# Mutating a minibinder against a single domain-containing protein

The target is a single domain-containing protein from the obscura group.

Target sequence: MGFTPETEVSLNNYAHTAYPGRCVLDMEPSLVTLELGQGINLPNIPCVVLYCIGDGYGALHKCDHSKPPQSCRYGDFQKLDAAFPDCCQRKIICD

Starting minibinder: SKKRELLSIADQEIRVAEQLGDYGLANAFRKQRAYHAKMESEADMAWAIFLNSQILKKLEREAAQ

Modelled complex:
């Protein structure tokens, strides 16, 4: 069993007038739209989820890797195929 | 039932958002609750409730300092 870091979340307005009621994320070169209650894993960023709460309000959930146990550091991700937050689990390297 | 328990937790999260004074968030949570009341997926509802709990935890930390 590895160590699971704390998580953090950012709230943002993802509303777009062309897509009422949806969250719209501009991920150049394409737009991603989410319905209320939908989440997606962001491409090329391990274990980061954008979740559409409703009314264009969205939450970006990620792992907080800034606080490893004292005198230790984080190693490899151990469960990248798991759903957030379990995908945040890291190996701990303590010298 | 499990669905009824999850809906009760969702209602509590709405109340916490209102207690924190974030009525926009409370309204968004209320719409999610109505959506989930129509759906059969307990796993999706539980996941949404967990994600919402992380949002509320952040807001509670910000309110405290």
């Amino acid at each position: 069993m590895g160590f699971t870091p704390e998580t953090e979340v950012s709230l943002n307005n993802y509303a777009h007038t062309a897509y009422p009621g949806r969250c719209v994320l501009d991920m150049e070169p394409s737009l991603v739209t989410l319905e209320l209650g939908q989440g997606i894993n962001l491409p090329n960023i391990p274990c980061v989820v954008l979740y559409c709460i409703g009314d264009g309000y969205g939450a970006l959930h990620k792992c907080d890797h800034s606080k490893p146990p004292q005198s230790c550091r984080y190693g490899d991700f151990q469960k990248l195929d798991a759903a957030f937050p379990d995908c945040c689990q890291r190996k701990i390297i303590c010298d | 039932s499990k669905k009824r328990e999850l809906l009760s937790i969702a209602d509590q999260e709405i109340r916490v958002a209102e207690q924190l004074g974030d009525y926009g968030l409370a309204n968004a949570f209320r719409k999610q609750r109505a959506y989930h009341a129509k759906m059969e997926s307990e796993a999706d509802m539980a996941w949404a409730i967990f994600l919402n709990s992380q949002i509320l935890k952040k807001l509670e930390r910000e309110a405290a300092q």

All structures and binding outcomes here are computed predictions, not experimental measurements.

Candidate 1. With tyrosine in place of Asn52, predicted affinity exceeds that of the starting design. On the binder's third helix, the asparagine only grazes target Tyr51, whereas the ring lies against it and probably buries more surface. Binder Leu25 and Ala28 also settle against target Tyr57, with Leu25 adding a backbone hydrogen bond, while binder Gln32 and Ile55 lose their packing on target Tyr51 and Ile53, respectively. This becomes the working design.

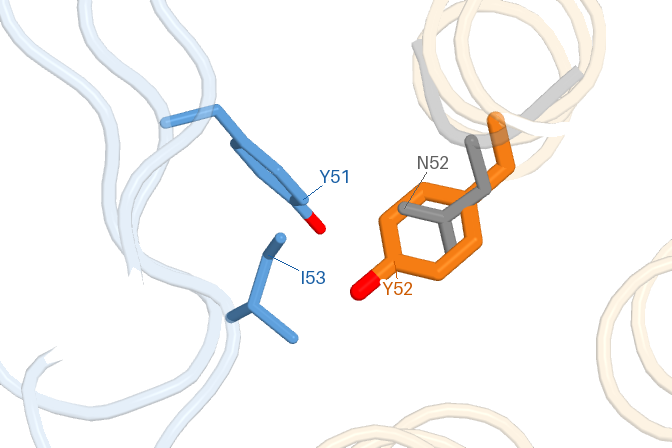
Tyrosine in place of Asn52 beside target Tyr51 and Ile53, with the old side chain gray, the new one orange and target residues blue. In every panel, a dashed line is a polar contact in that particular model; the discussion ignores those that don't recur across predictions.

Candidate 2. With leucine in place of Ala63, the complex is predicted to form about as readily as before. Neither side chain makes lasting contact with the target from this end of the third helix, so the added hydrophobic surface seems to have no partner. Ala63 stays.

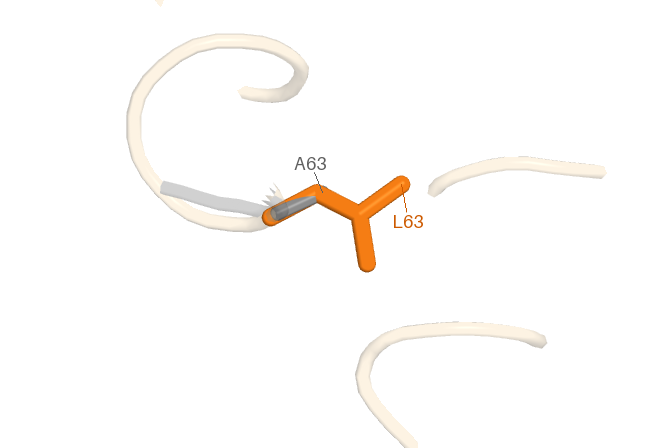
Leucine in place of Ala63, with no target residue near enough to draw.

Candidate 3. Glutamine in place of Leu25, with tyrosine in place of Leu51, greatly weakens predicted binding. In the working design, Leu25 on the second helix rests against target Tyr57, and Leu51 on the third sits among target Tyr51, His61 and Phe84. Lost hydrophobic packing at the first site or crowding at the second could be responsible, but the candidate has no reliable docked structure to tell us. Both leucines stay.

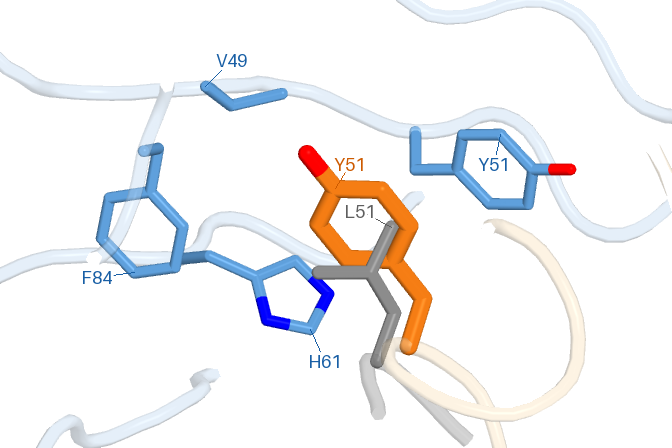
Tyrosine in place of binder Leu51, with target Val49, Tyr51, His61 and Phe84.

Candidate 4. Asparagine in place of Ser8 leaves computed binding roughly level with the working design. Neither residue engages the target from this spot on the first helix. A hydrogen bond appears between binder Asp22 and target Tyr57, but brings no evident benefit, and the mutation is not kept.

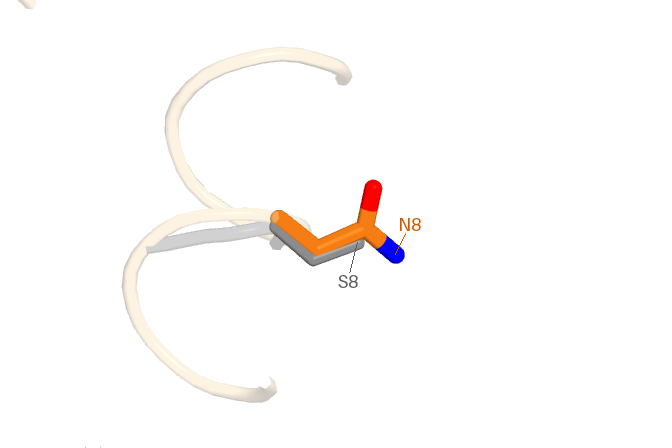
Asparagine in place of Ser8, with no target residue close enough to show.

Candidate 5. With isoleucine in place of Gly24, predicted affinity trails that of the working design. The glycine, early in the second helix, just brushes target Tyr57. Isoleucine packs against that ring, but binder Ala28 loses contact with it and the Leu25 backbone bond disappears, suggesting that the new bulk displaces better interactions. Binder Ile55 also leaves target Val9, and new contacts to target Gly37 and Gly39 do not appear to compensate. Gly24 stays.

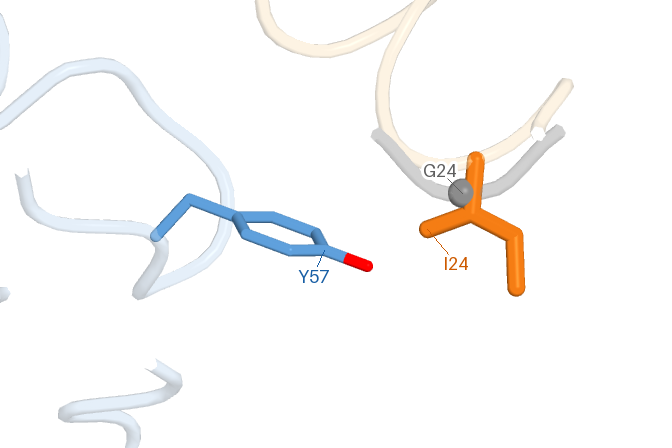
Isoleucine in place of Gly24, beside target Tyr57.

Candidate 6. With proline in place of Asp22 and glutamate in place of Ala28, the modelled complex forms far less readily. The loop residue at 22 goes from grazing target Tyr57 to having no stable contact. Ala28 fits against target Gly54 and Tyr57; glutamate keeps the Tyr57 contact but brings its negative charge close to target Asp55. The Leu25 backbone bond and binder Ile55's contact with target Leu11 are lost too. Repulsion is plausible, though the proline may contribute, and neither mutation is kept.

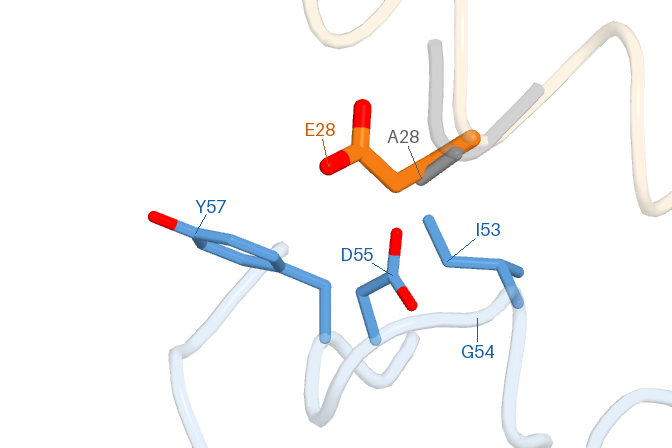
Glutamate in place of Ala28, with target Ile53, Gly54, Asp55 and Tyr57.

Candidate 7. Methionine in place of Leu51 leaves predicted binding essentially unchanged. It preserves the contacts with target Tyr51, His61 and Phe84 and also reaches Val49, while binder Asp22 and Gln54 gain hydrogen bonds to target Tyr57 and the Thr7 backbone, respectively. This aromatic patch appears to accept either nonpolar, unringed side chain, and the leucine is retained.

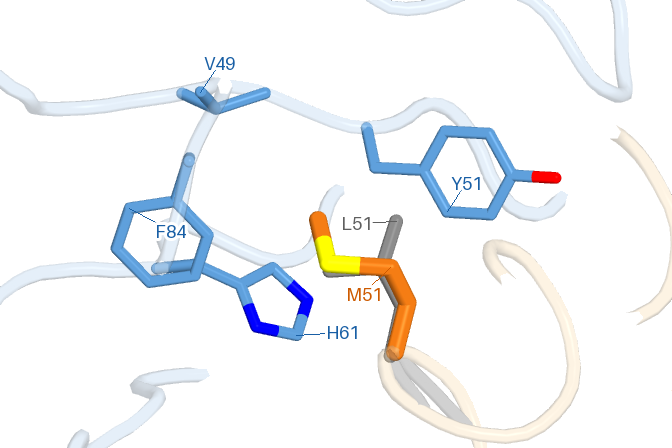
Methionine in place of binder Leu51, among target Val49, Tyr51, His61 and Phe84.

Candidate 8. Glycine in place of Tyr52, with phenylalanine in place of Leu59, sends computed binding sharply down. Glycine gives up the packing against target Tyr51 and may also loosen the third helix. Phenylalanine leans on target Leu11, which the leucine only skims, and binder Trp47 reaches target Gly39, but the Leu25 backbone bond and binder Ile55's contact with target Val9 go. Losing the tyrosine is a likely cost, although the pair cannot be separated. Both mutations are dropped.

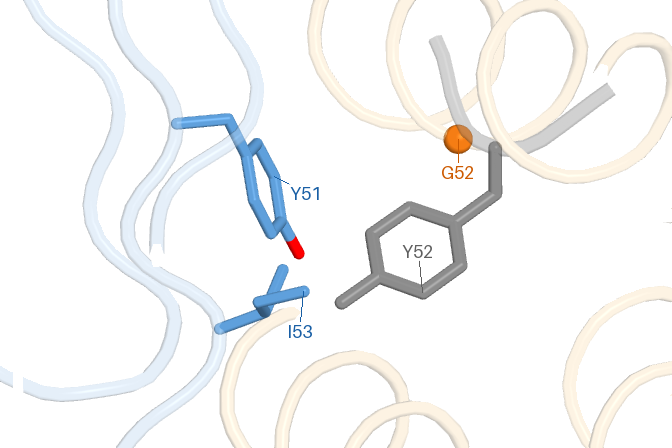
Glycine in place of Tyr52, near target Tyr51 and Ile53.

Candidate 9. With tyrosine in place of Ile55, predicted affinity falls far below that of the working design. From the third helix, the isoleucine nestles among target Val9, Leu11 and Ala59. Tyrosine keeps the first two contacts but loses Ala59, and binder Gln32 gains a hydrogen bond to the backbone of target Cys52. These modest changes do not fully explain so large a drop; a long ring with a polar tip may fit this aliphatic patch poorly. Ile55 stays.

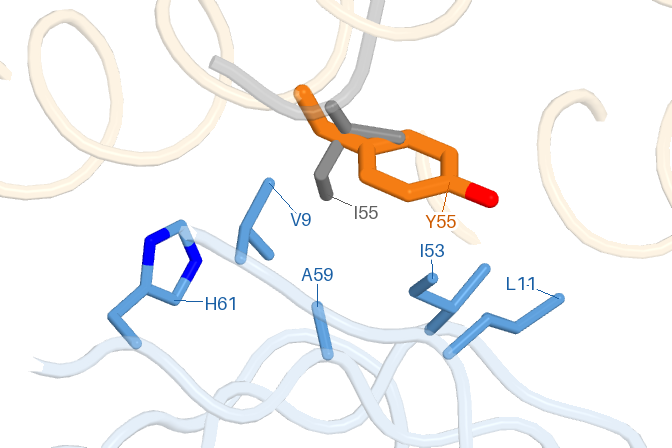
Tyrosine in place of Ile55, with target Val9, Leu11, Ile53, Ala59 and His61.

Candidate 10. With tryptophan in place of Gly24 and leucine in place of Tyr52, the complex is expected to form less readily. Leucine still packs against target Tyr51, and tryptophan covers target Ile53 and Tyr57. Despite new contacts from binder Lys31 and Gln32, Leu25 loses both its packing and its hydrogen bond to Tyr57, and binder Ala28 leaves target Gly54. This resembles the displacement seen with isoleucine at 24, though the change at 52 may share the cost. Neither is kept.

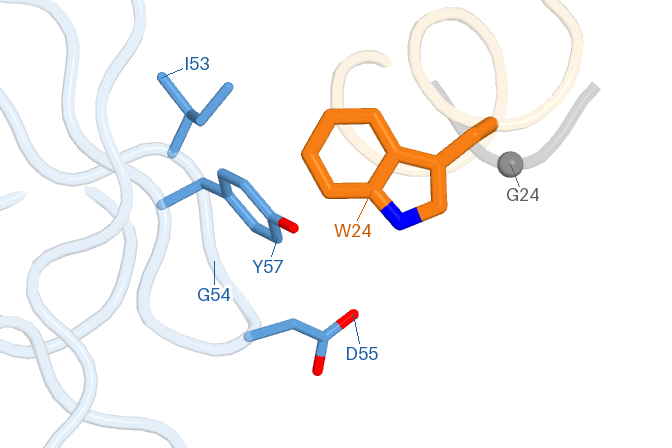
Tryptophan in place of Gly24, with the old binder laid onto the new pose beside target Ile53, Gly54, Asp55 and Tyr57.

Candidate 11. Glycine in place of Asp22, with methionine in place of Ala28, substantially weakens predicted binding. Glycine has no lasting target contact, while methionine adds target Ile53 to the alanine's partners, Gly54 and Tyr57. Binder Tyr52 also reaches Ile53, but binder Phe29 loses it and Leu25 comes away from Tyr57. Since methionine is uncharged, size may be a problem at 28, although both candidates that enlarge it also remove Asp22. The working design stands.

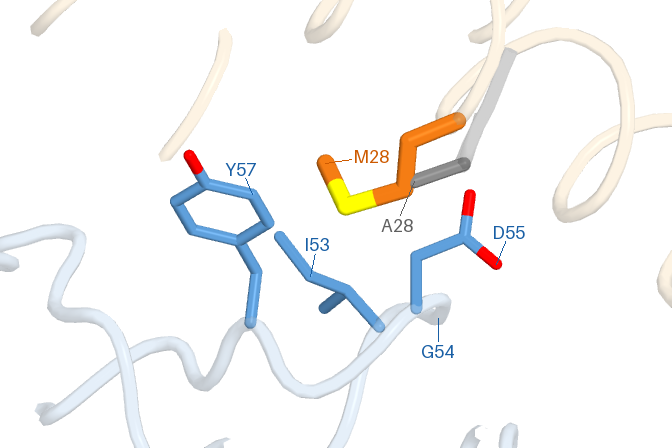
Methionine in place of Ala28, with target Ile53, Gly54, Asp55 and Tyr57.

Candidate 12. Aspartate in place of Asn27 leaves computed binding about flat. Both side chains only skirt target Asp55 from the second helix, perhaps too loosely for the like charges to matter. Asn27 stays.

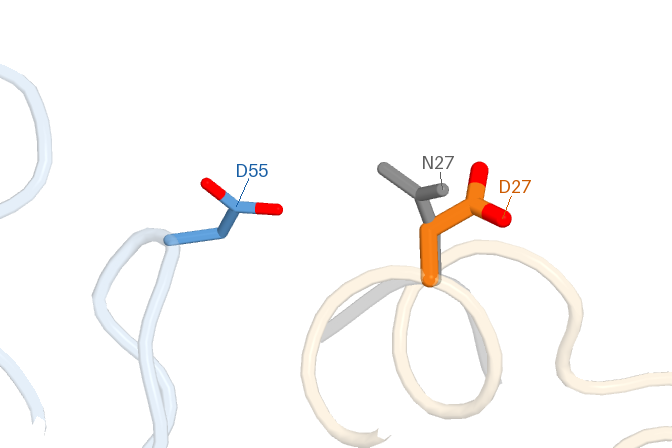
Aspartate in place of Asn27, near target Asp55.

Candidate 13. With leucine in place of Gln32 and valine in place of Trp47, predicted affinity surpasses that of the working design. On the second helix, leucine keeps the glutamine's contacts with target Leu36 and Ile53, and is a more natural match for those hydrophobic neighbours. On the third, valine only grazes target Tyr51, giving up the tryptophan's packing on Val49 and Tyr51 and its hydrogen bond to the Phe84 backbone. Binder Leu25 gains target Ile53 and Asp22 bonds to target Tyr57, while binder Ala28 leaves Tyr57 and Tyr52 eases off Tyr51. Neither mutation can be credited alone, and both enter the working design.

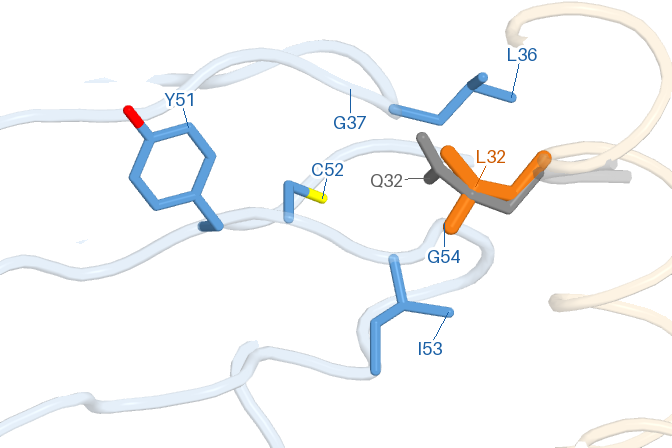
Leucine in place of Gln32, with target Leu36, Gly37, Tyr51, Cys52, Ile53 and Gly54.

Candidate 14. With asparagine in place of Ser8, now on the updated working design, the modelled complex forms about as readily. The position still has no stable contact with the target, and the serine stays.

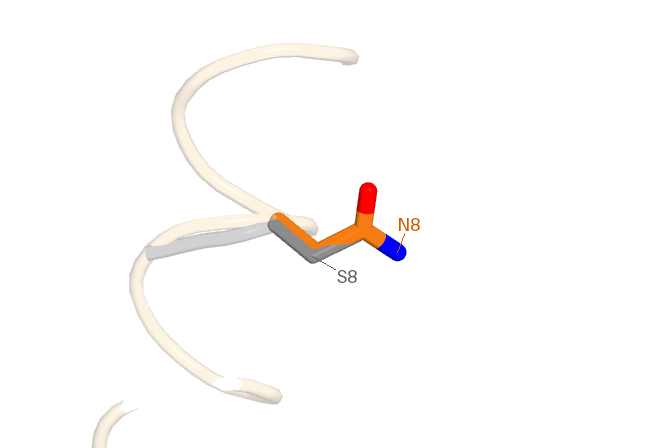
Asparagine in place of Ser8, again with no target residue in drawing range.

Candidate 15. Histidine in place of Tyr52 strengthens predicted binding. By this stage the tyrosine only brushes target Tyr51, Cys52 and Ile53, whereas the smaller ring both packs against Tyr51 and hydrogen-bonds to it. Binder Leu32 and Ile55 close onto the same residue and binder His36 adds another hydrogen bond, although Ile55 leaves target Val9 and binder Lys58 leaves target Ser10. A compact polar ring seems to let both helices gather around Tyr51. His52 is carried forward.

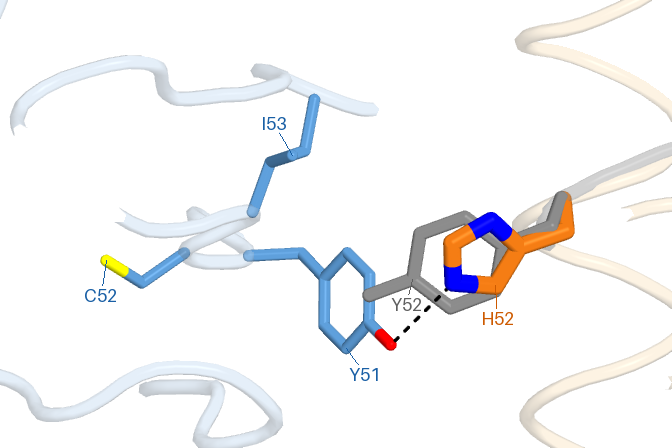
Histidine in place of Tyr52, with target Tyr51, Cys52 and Ile53.

Candidate 16. Tyrosine in place of Leu25, with leucine in place of Gln54, takes computed binding far below the working design. Leu25 lies against target Ile53 and Tyr57, where a ring may not fit, and Gln54 makes a hydrogen bond to target Thr7 that a leucine side chain cannot. No dependable docked structure emerges, so either explanation is conjecture. Both mutations are dropped.

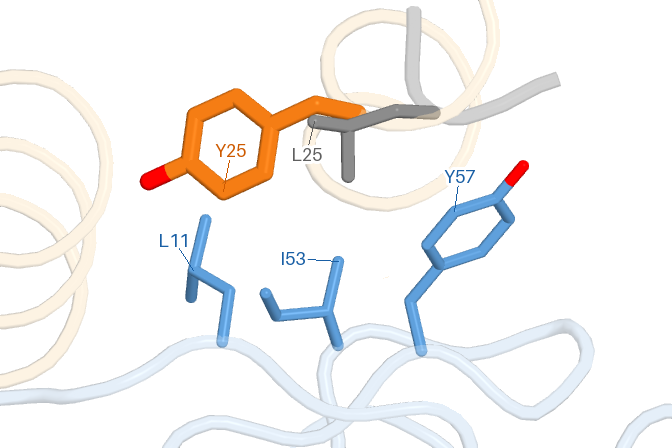
Tyrosine in place of Leu25, with the variant laid onto the earlier design's pose beside target Leu11, Ile53 and Tyr57.

Candidate 17. With histidine in place of Phe29, predicted affinity roughly equals that of the working design. Both rings rest on target Ile53 from the second helix, suggesting that this contact tolerates some polarity. Phe29 stays.

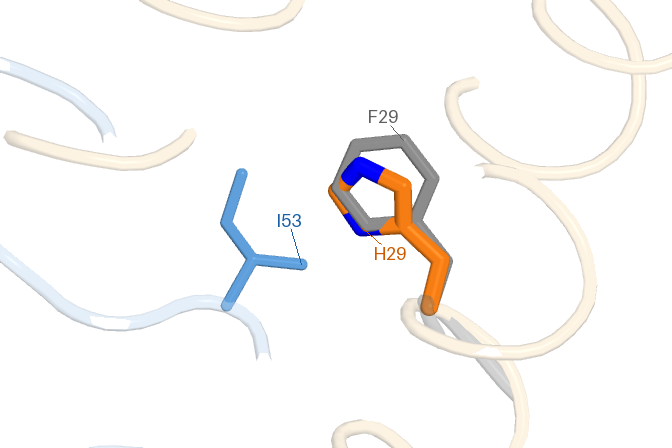
Histidine in place of Phe29, against target Ile53.

The best design overall is candidate 15, with Leu32, Val47 and His52. Its interface is modelled confidently, and its predicted binding is far better than that of the starting design.

Final sequence: SKKRELLSIADQEIRVAEQLGDYGLANAFRKLRAYHAKMESEADMAVAIFLHSQILKKLEREAAQ

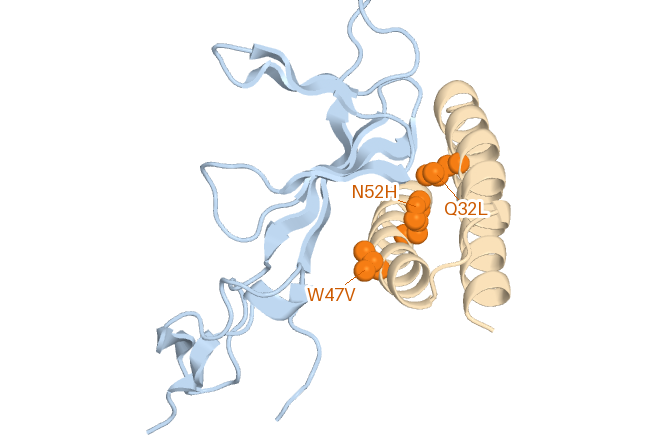
The final complex, with the target pale blue, the binder pale orange and side chains that differ from the start as orange spheres.

The predictions favor a binder that covers target Tyr51 and Ile53 with its second and third helices. Around Tyr51, they favor histidine at binder position 52 for packing and hydrogen bonding, supported by His36, and leucine or methionine at 51, which also meets target His61 and Phe84. Compact hydrophobic side chains suit the neighbouring surface: binder Leu25 against target Ile53 and Tyr57, Ile55 against Ile53 and Ala59, and Leu32, introduced together with Val47, against Leu36 and Ile53. At 29, either phenylalanine or histidine serves. The modelled polar contacts pair binder Lys31 with target Asp55, Gln54 with Thr7, and Asp22 and the Leu25 backbone with Tyr57.

The predictions argue against bulk at binder position 24 and tyrosine at 55. Less certainly, because these mutations come in pairs, they disfavor a large or acidic residue at 28, glycine at 52 and replacing Leu25. Every candidate seen to lose the Leu25 backbone bond to target Tyr57 is predicted to bind more weakly, so added contacts appear worthwhile only when they leave that edge of the interface seated.